# Nanobody variants against the bacterial ferric uptake regulation protein

The target was the bacterial ferric uptake regulation protein: MLEHLKGKGLRWTRQRDVILENFIAAQKHISAQELYELVKKSSPEIGYATVYRCLNLFVDVGIAKERRFDEERVRYESAIFADHHDHLICTECGTIVEFEDERIEKLQDLIASGHGFAVTNHRLELYGKCPKCS

The starting nanobody, numbered sequentially like the target, was: QVQLQESGGGLVQPGGSLRLSCAASGSDFRIPAMGWYRQVPGKERELVATIFPSGNTKFADSARGRFTISRGNAKNTVYLQMNNLKPEDTAVYYCWSLYVSGRLSQTWGQGTQVTVSS

The two are predicted to dock like this:
């Protein structure tokens, strides 16, 4: 019960150090498979399941966020940022472009105040084709 | 419980240099990653540089080639050398660390102001 949870929480291994370094050094949005490919280059003894469980641990402790665009496109990103970005997502190749635009923020504030809302958060995802896939 | 102390911020002219330092303190801990983030008012914190126990580093594109990150003689101290500073580098710079004391945790310093003015 508590010993089981303590065992999981206290067992921080060298394998997890390798996975962590690769995660933080990698691209901002990375899949479990992509992280596995990076990790096995330097530590081939580390299996996919270990990488996947470690990503779940990073989500649990708050250093990663899971982004699920659909059942086949699960990406992980660092959760150390204080605020959000809006996303452009290519429906063909899966490229993600982050953006932040003050004009969008102002329009959202105007619309919300017109309806009597005090906005605390928003999420904006735009799906389409990137220039390479157009 | 790990605490971070930053120092070295200040006012500098464009093209100038600053060196930030950060020291981690506490008992029975290990640091798998340590580095620097910065924040311009009204914007999110962004990565500047990270250093790992392996000696590997990661830099934001805006910092590559101008900034370096290194460890001091005490392994729990890192330095950010910032050269050829530009007005857009003006921000509060936060030391950030992951640490292991039983469990993996993260901690932030209180921040140090860097101002690059013409």
């Amino acid at each position: 019960m508590l010993e089981h949870l303590k065992g999981k929480g206290l067992r921080w291994t060298r394998q997890r150090d390798v996975i962590l370094e690769n995660f933080i050094a990698a691209q901002k949005h990375i899949s479990a498979q992509e992280l596995y490919e990076l990790v096995k280059k330097s530590s081939p003894e580390i299996g996919y399941a270990t990488v996947y469980r470690c990503l779940n641990l990073f989500v649990d402790v708050g250093i990663a966020k899971e982004r699920r665009f659909d059942e086949e496109r699960v990406r992980y990103e660092s959760a150390i940022f204080a605020d959000h970005h809006d996303h452009l997502i290519c429906t063909e190749c899966g490229t993600i472009v982050e953006f932040e635009d003050e004009r969008i923020e102002k329009l959202q504030d105007l619309i919300a105040s017109g309806h009597g809302f005090a906005v605390t958060n928003h999420r904006l995802e735009l799906y389409g084709k990137c220039p390479k896939c157009s | 419980q790990v605490q971070l102390q930053e120092s070295g911020g200040g006012l500098v002219q464009p093209g100038g240099s600053l060196r930030l330092s950060c020291a981690a303190s506490g008992s029975d801990f290990r640091i798998p990653a340590m580095g620097w983030y910065r924040q311009v008012p009204g914007k999110e914190r962004e990565l500047v540089a990270t250093i790992f126990p392996s000696g590997n580093t990661k830099f934001a594109d805006s910092a590559r080639g101008r900034f370096t990150i290194s460890r001091g003689n005490a392994k729990n101290t890192v330095y950010l050398q910032m050269n050829n500073l530009k007005p857009e580098d003006t921000a509060v710079y936060y030391c950030w660390s992951l640490y292991v004391s039983g469990r993996l945790s993260q901690t932030w310093g209180q921040g140090t102001q860097v101002t690059v003015s013409s």

Every structure and every statement about binding here comes from computational prediction, not measurement.

## The CDR loops and the target's helices

The first variant put asparagine in place of the nanobody's Ser54 and threonine in place of Gln106. Ser54 had hydrogen-bonded to the target's Glu21, while Gln106 had grazed its Gly62, Ile63 and Ile80. The pair was predicted to impair binding. No reliable pose emerged, so neither mutation could be singled out.

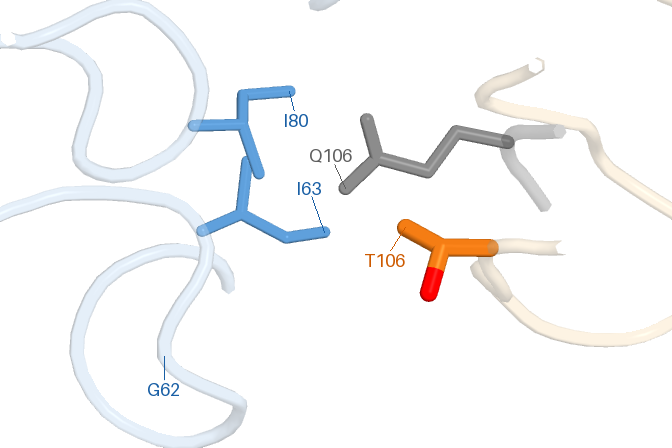
Threonine in place of Gln106 near the target's Gly62, Ile63 and Ile80, with the old side chain gray, the new one orange and target residues blue. Only one of the repeated predictions is pictured each time, with dashes for its possible hydrogen bonds; some don't hold up in repeat predictions, and the text doesn't count them.

Again from the starting design, serine went in place of Pro32, which had rested on the target's Leu20, and isoleucine in place of Leu98, which had touched its Leu20 and Ile63. The calculation favored this variant, and it became the reference. In a shifted pose, Ile98 also reached the target's Ile24, Ser32 brushed its Asp17 and Leu20, Leu104 gained its Val61, and Gln106 bonded to its Gly62 backbone. Broader hydrophobic packing may have helped, though the mutations' shares were unknown.

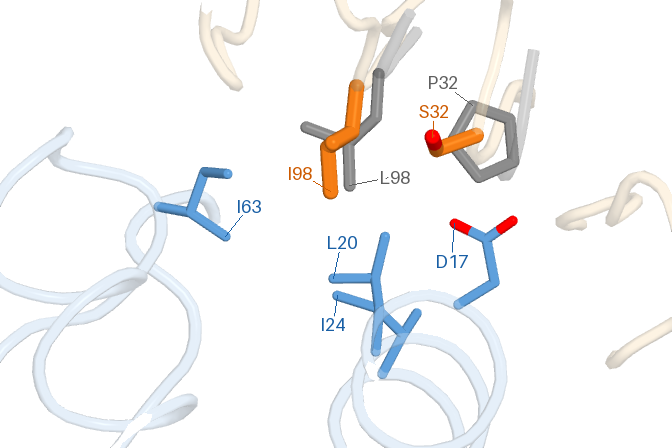
Isoleucine in place of Leu98 and serine in place of Pro32, with the target's Asp17, Leu20, Ile24 and Ile63.

Next came tryptophan in place of Phe52 and tyrosine in place of Lys58. Phe52 had lain against the target's Glu21 and Ile24, and Lys58 against its Ala25, with a backbone hydrogen bond. Computed binding fell steeply. No dependable pose was found; the larger rings may have crowded the helix.

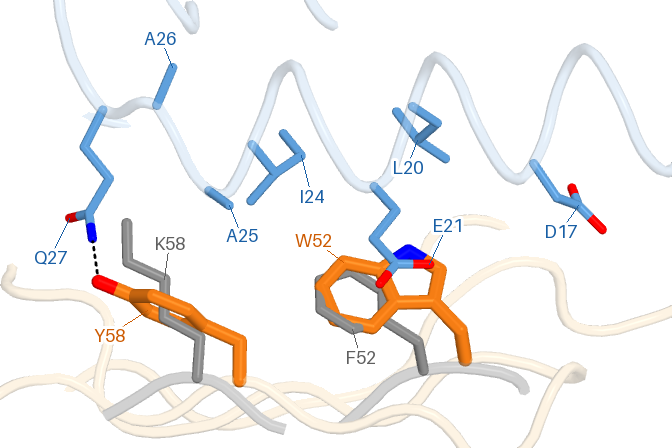
Tryptophan in place of Phe52 and tyrosine in place of Lys58, by the target's Glu21, Ile24 and Ala25.

Glutamine in place of Leu104 changed a residue nestled among the target's Arg16, Phe58, Val61 and Ile63. This was predicted to be deleterious. Gln104 kept Arg16 and Ile63 but lost Phe58 and Val61, suggesting that a polar amide suited this hydrophobic patch poorly.

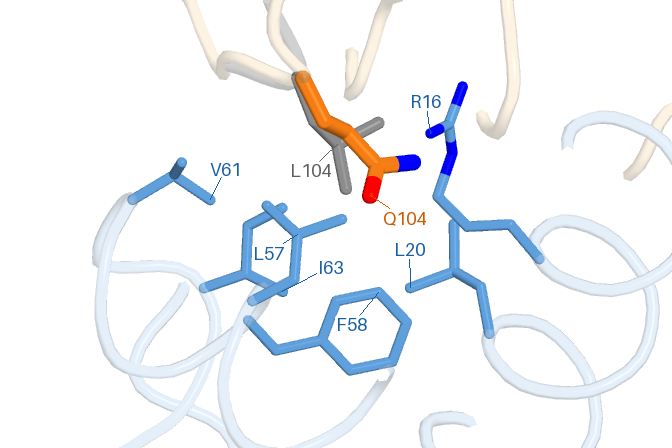
Glutamine in place of Leu104, with the target's Arg16, Phe58, Val61 and Ile63.

Isoleucine was then tried in place of Ser32, which had only skimmed the target's Asp17 and Leu20. The calculation disfavored it. Ile32 packed against both, and contacts formed elsewhere, but Leu104 lost the target's Val61 and Gln106 its bond to Gly62. The added bulk perhaps nudged CDR3 away.

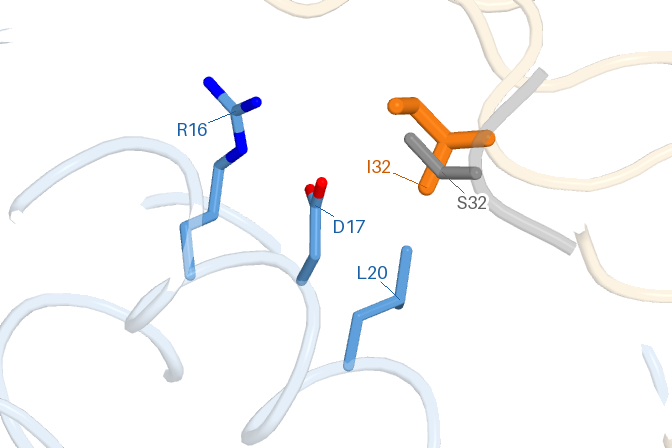
Isoleucine in place of Ser32, beside the target's Asp17 and Leu20.

Valine in place of Phe52, from the target's Glu21–Ile24 surface, was combined with tyrosine in place of Leu104, from the patch around its Phe58. The pair was predicted to destabilize the complex severely. Val52 lost the target's Ile24, and Asn56 its bond to Glu21. Tyr104 hydrogen-bonded to the target's Asp17 but left Phe58 and Val61, apparently a poor trade.

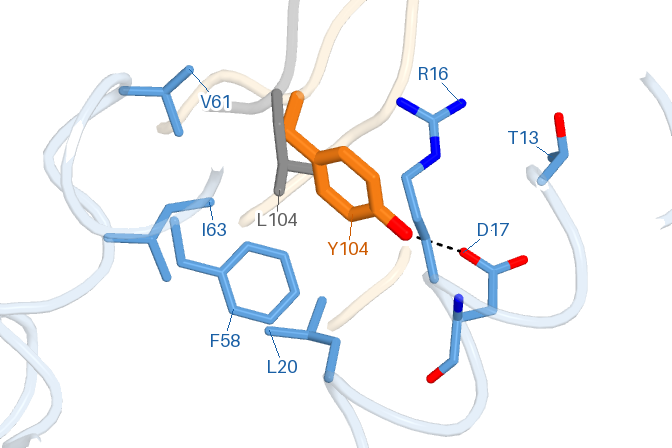
Tyrosine in place of Leu104, with the target's Arg16, Asp17, Phe58 and Ile63.

Leucine in place of Phe52 altered only the contact with the target's Glu21 and Ile24. Computed binding went down. Leu52 still touched both, but the pose moved: despite gains elsewhere, Asn56 lost the target's Glu21 and Ile98 its Leu20. The flat ring may have held the helix in register.

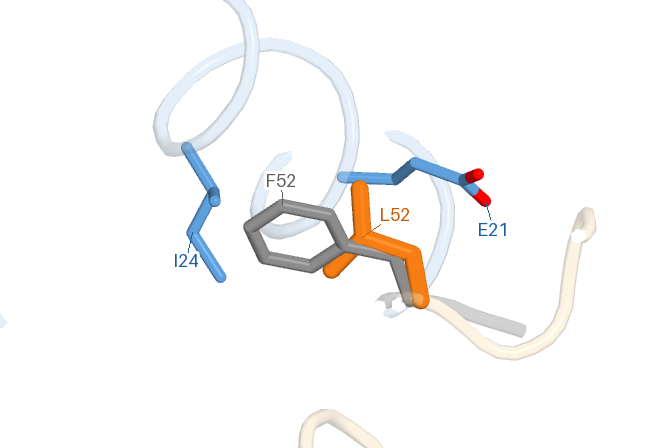
Leucine in place of Phe52 by the target's Glu21 and Ile24, with the old binder overlaid on the new pose.

Arginine in place of Ser32 put a long, charged side chain where serine had lightly touched the target's Asp17 and Leu20. The change was predicted to be strongly deleterious, and no trustworthy pose resulted. Although Asp17 offered an opposite charge, there was probably too little room.

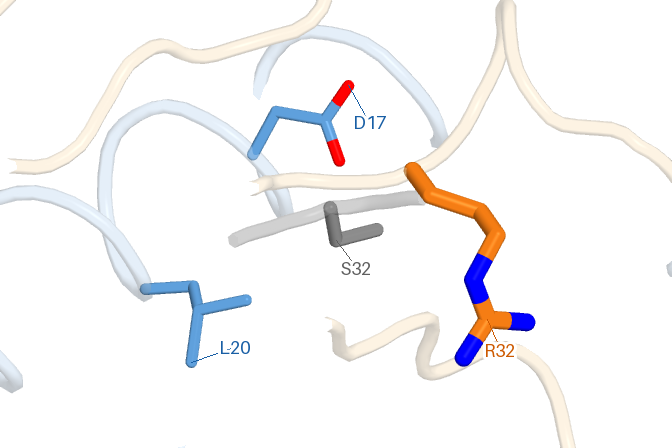
Arginine in place of Ser32, near the target's Asp17 and Leu20.

## CDR3 and the surface around the target's Ile63

Arginine went in place of Ser105, which had no consistent target contact. This was predicted to be neutral, and the reference was retained. Arg105 merely grazed the target's Ile63, so it probably faced mostly solvent.

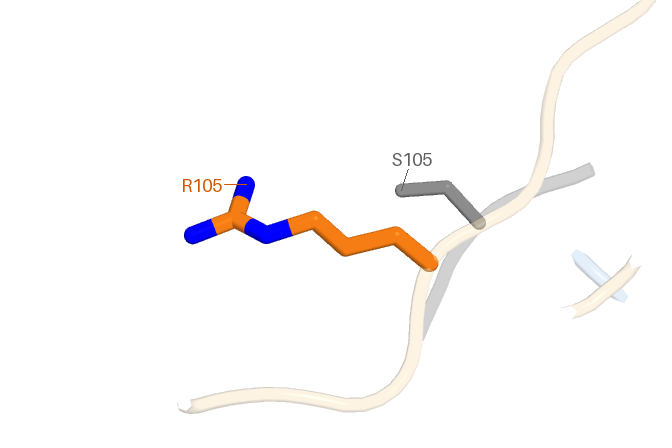
Arginine in place of Ser105, with no target residue close enough to draw.

One position along, arginine in place of Gln106 changed the residue bonded to the target's Gly62 backbone. Computed binding went up, and this variant became the reference. Arg106 hydrogen-bonded to the backbone of the target's Val61, Gly62, Ile80 and Phe81 and packed on Gly62, Ile63 and Ile80. The nanobody's Arg45, Ile98 and Trp108 also gained contacts along the Ile80–Ala82 loop. Arginine's reach and multiple donors likely let it bridge exposed carbonyls on both target loops.

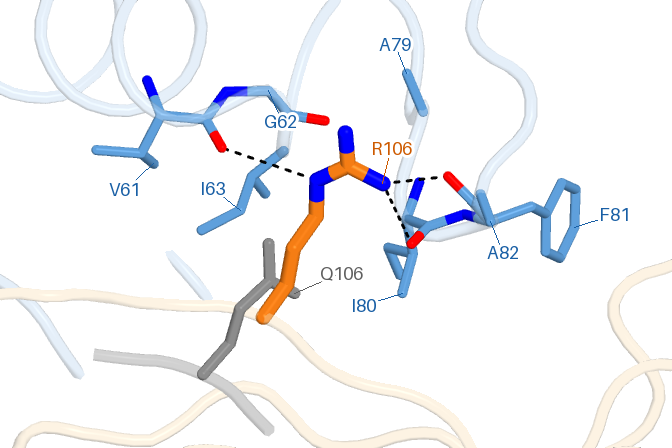
Arginine in place of Gln106, among the target's Val61, Gly62, Ile63, Ile80 and Phe81.

Histidine in place of Ser32 came with aspartate in place of Leu104. Ser32 by now hydrogen-bonded to the target's Asp17, and Leu104 touched its Arg16, Leu57, Phe58 and Ile63. The calculation heavily disfavored the pair. No credible pose was obtained; crowding at position 32 or burying a charge at 104 could each have been responsible.

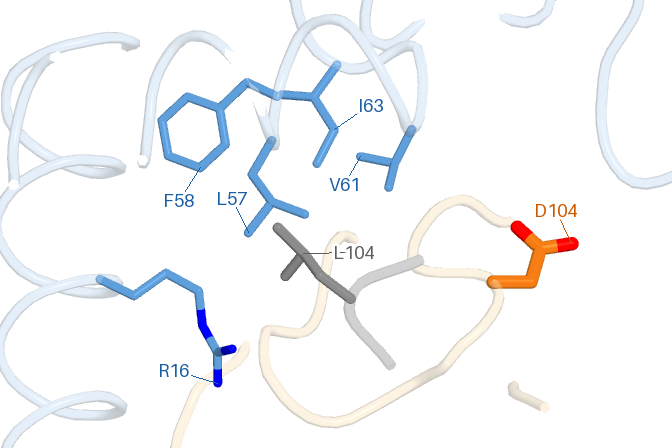
Aspartate in place of Leu104, overlaid on the earlier pose, with the target's Arg16, Leu57, Phe58 and Ile63.

Tryptophan in place of Thr50, which had contacted the target's Ile24, was paired with valine in place of Leu104, in the patch around its Phe58. Together they were predicted to impair binding greatly. The pose was too uncertain to interpret, though tryptophan may have been too large or valine too short.

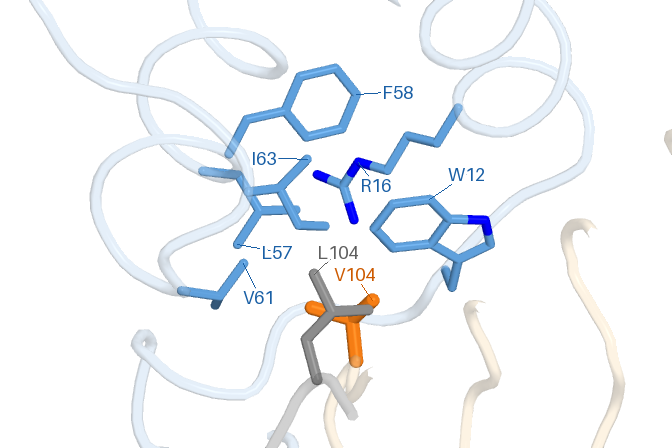
Valine in place of Leu104, with the target's Leu57, Phe58, Val61 and Ile63.

## The helix face from the target's Arg16 to Ala25

Serine went in place of Pro53, which had lacked a stable contact, and methionine in place of Lys58, which had touched the target's Ala25 and bonded to its Ile24 backbone. The combination was predicted to be beneficial and was carried forward as the reference. Ser53 hydrogen-bonded to the target's Asp17, while Met58 lay across its Ile24, Ala25 and Gln27. Either the new bond or the uncharged packing could have accounted for the gain.

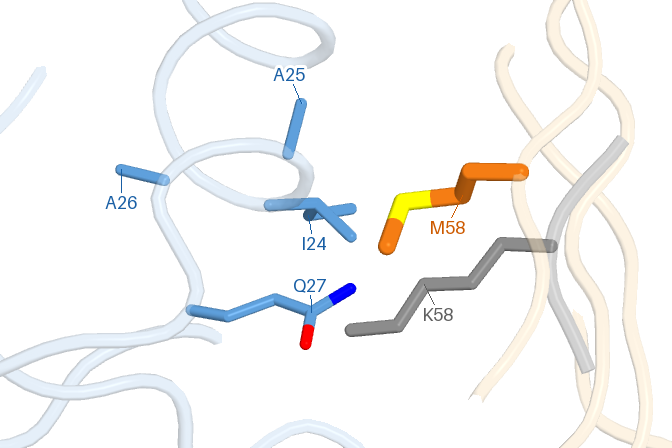
Methionine in place of Lys58, with the target's Ile24, Ala25 and Gln27.

Leucine in place of Phe52, still against the target's Glu21 and Ile24, was revisited in this background. Computed binding dropped sharply. Leu52 kept only Glu21, again suggesting that leucine could not stand in for the ring.

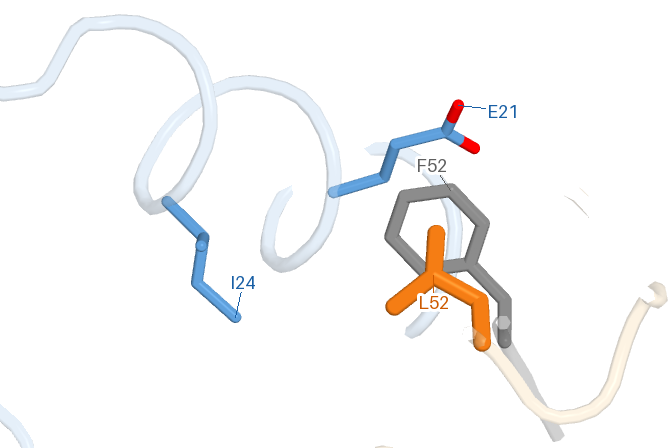
Leucine in place of Phe52, beside the target's Glu21 and Ile24.

Another variant had valine in place of Phe52, on that same surface, and phenylalanine in place of Ile98, which had packed on the target's Leu20, Ile63 and Ile80. It was strongly disfavored by the calculation and gave no reliable pose. Losing the ring at 52 may have sufficed, leaving the effect of Phe98 unresolved.

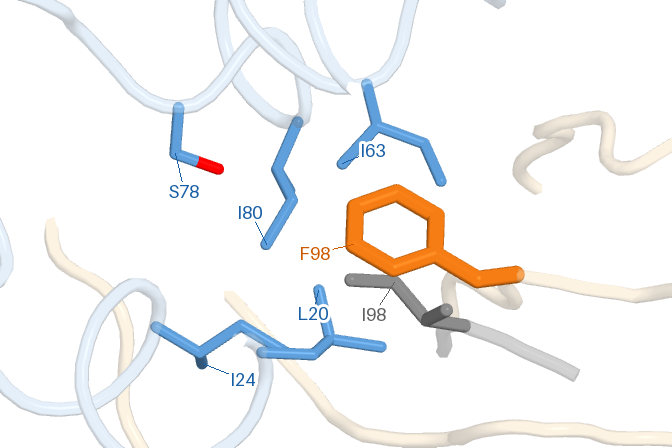
Phenylalanine in place of Ile98, with the target's Leu20, Ile24, Ile63 and Ile80.

Phenylalanine in place of Asn56, a hydrogen-bond partner of the target's Glu21, accompanied arginine in place of Ile98, amid its Leu20, Ile63 and Ile80. A large destabilization of the complex was predicted. Without a convincing pose, the lost bond and a charge among hydrocarbon side chains both remained plausible causes.

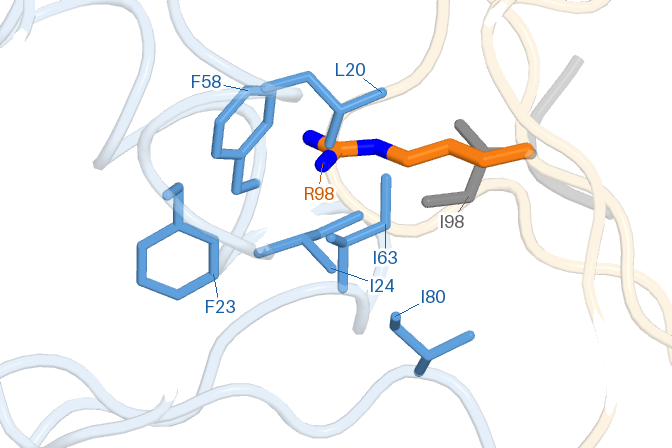
Arginine in place of Ile98, overlaid on the earlier pose, with the target's Leu20, Ile63 and Ile80.

Histidine went in place of Met58, which had covered the target's Ile24, Ala25 and Gln27, and phenylalanine in place of Leu104, which had touched its Arg16, Leu57, Phe58, Val61 and Ile63. The pair was predicted to be deleterious. His58 hydrogen-bonded to Gln27 and the Ala25 backbone but lost Ile24, while Phe104 lost Val61. The new bonds apparently did not repay the lost packing.

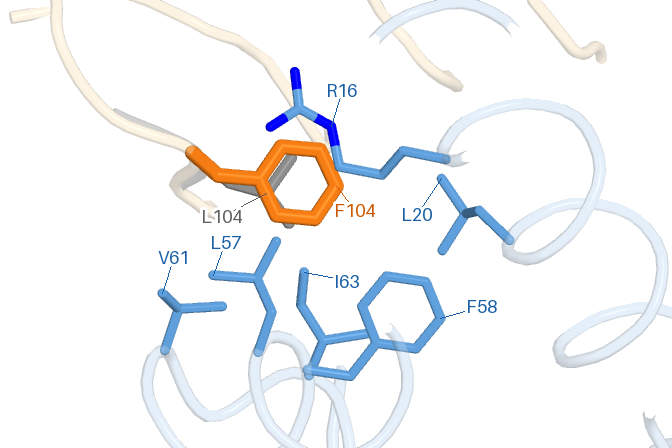
Phenylalanine in place of Leu104, with the target's Arg16, Leu57, Phe58, Val61 and Ile63.

Glutamine in place of Arg30 removed a charge that had formed a salt bridge with the target's Asp17 but sat near its Arg16. Computed binding was essentially unchanged, and the reference stood. Gln30 made no lasting contact, so attraction and repulsion may previously have cancelled.

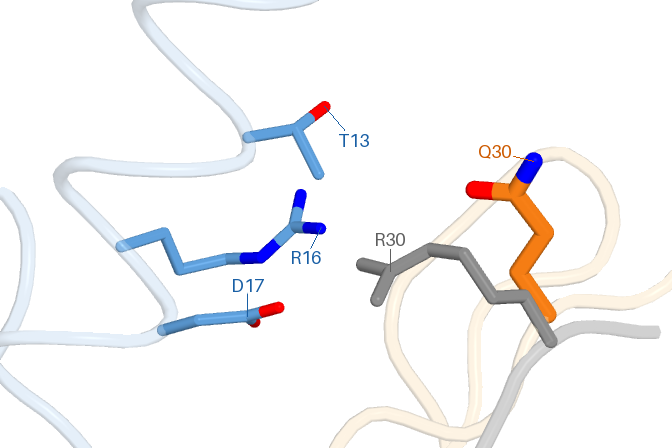
Glutamine in place of Arg30, near the target's Thr13, Arg16 and Asp17.

## The whole interface

The best design carried Ser32, Ser53, Met58, Ile98 and Arg106: QVQLQESGGGLVQPGGSLRLSCAASGSDFRISAMGWYRQVPGKERELVATIFSSGNTMFADSARGRFTISRGNAKNTVYLQMNNLKPEDTAVYYCWSIYVSGRLSRTWGQGTQVTVSS

Its predicted binding was far better than the start's, although the modelled interface was only moderately confident.

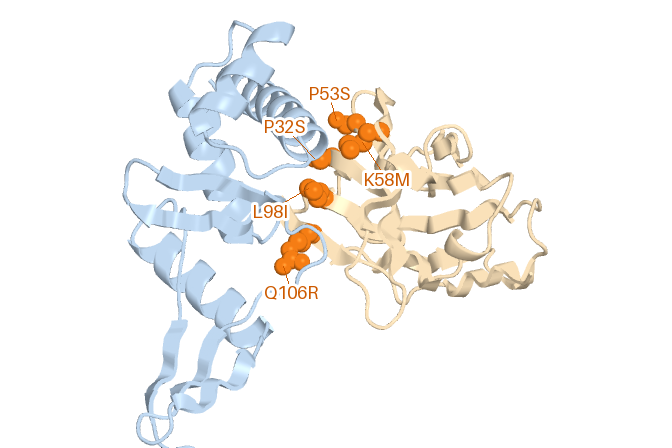
The final complex, with the target pale blue, the nanobody pale orange and side chains differing from the start as orange spheres.

The predictions favored a hydrophobic center of well-fitted aliphatic side chains: isoleucine at nanobody position 98 against the target's Leu20, Ile63 and Ile80, and leucine at 104 against its Leu57, Phe58, Val61 and Ile63. Beside these, arginine at 106 was preferred for bonding to the target's loop backbone, while the nanobody's Tyr37, Arg45, Leu47 and Trp96 covered the target's Ile80 and Phe81.

Along the helix, the calculations favored phenylalanine at 52 over the target's Glu21 and Ile24. The best design surrounded it with small polar residues, Ser32 and Ser53 for the target's Asp17 and Ser54 and Asn56 for its Glu21, plus flexible, uncharged Met58 at the helix end. The tested changes at 30 and 105 mattered little. The predictions argued against bulk at 32, replacing Phe52 or Leu104, and trading hydrophobic packing for hydrogen bonds, and more tentatively against a ring or charge at 98.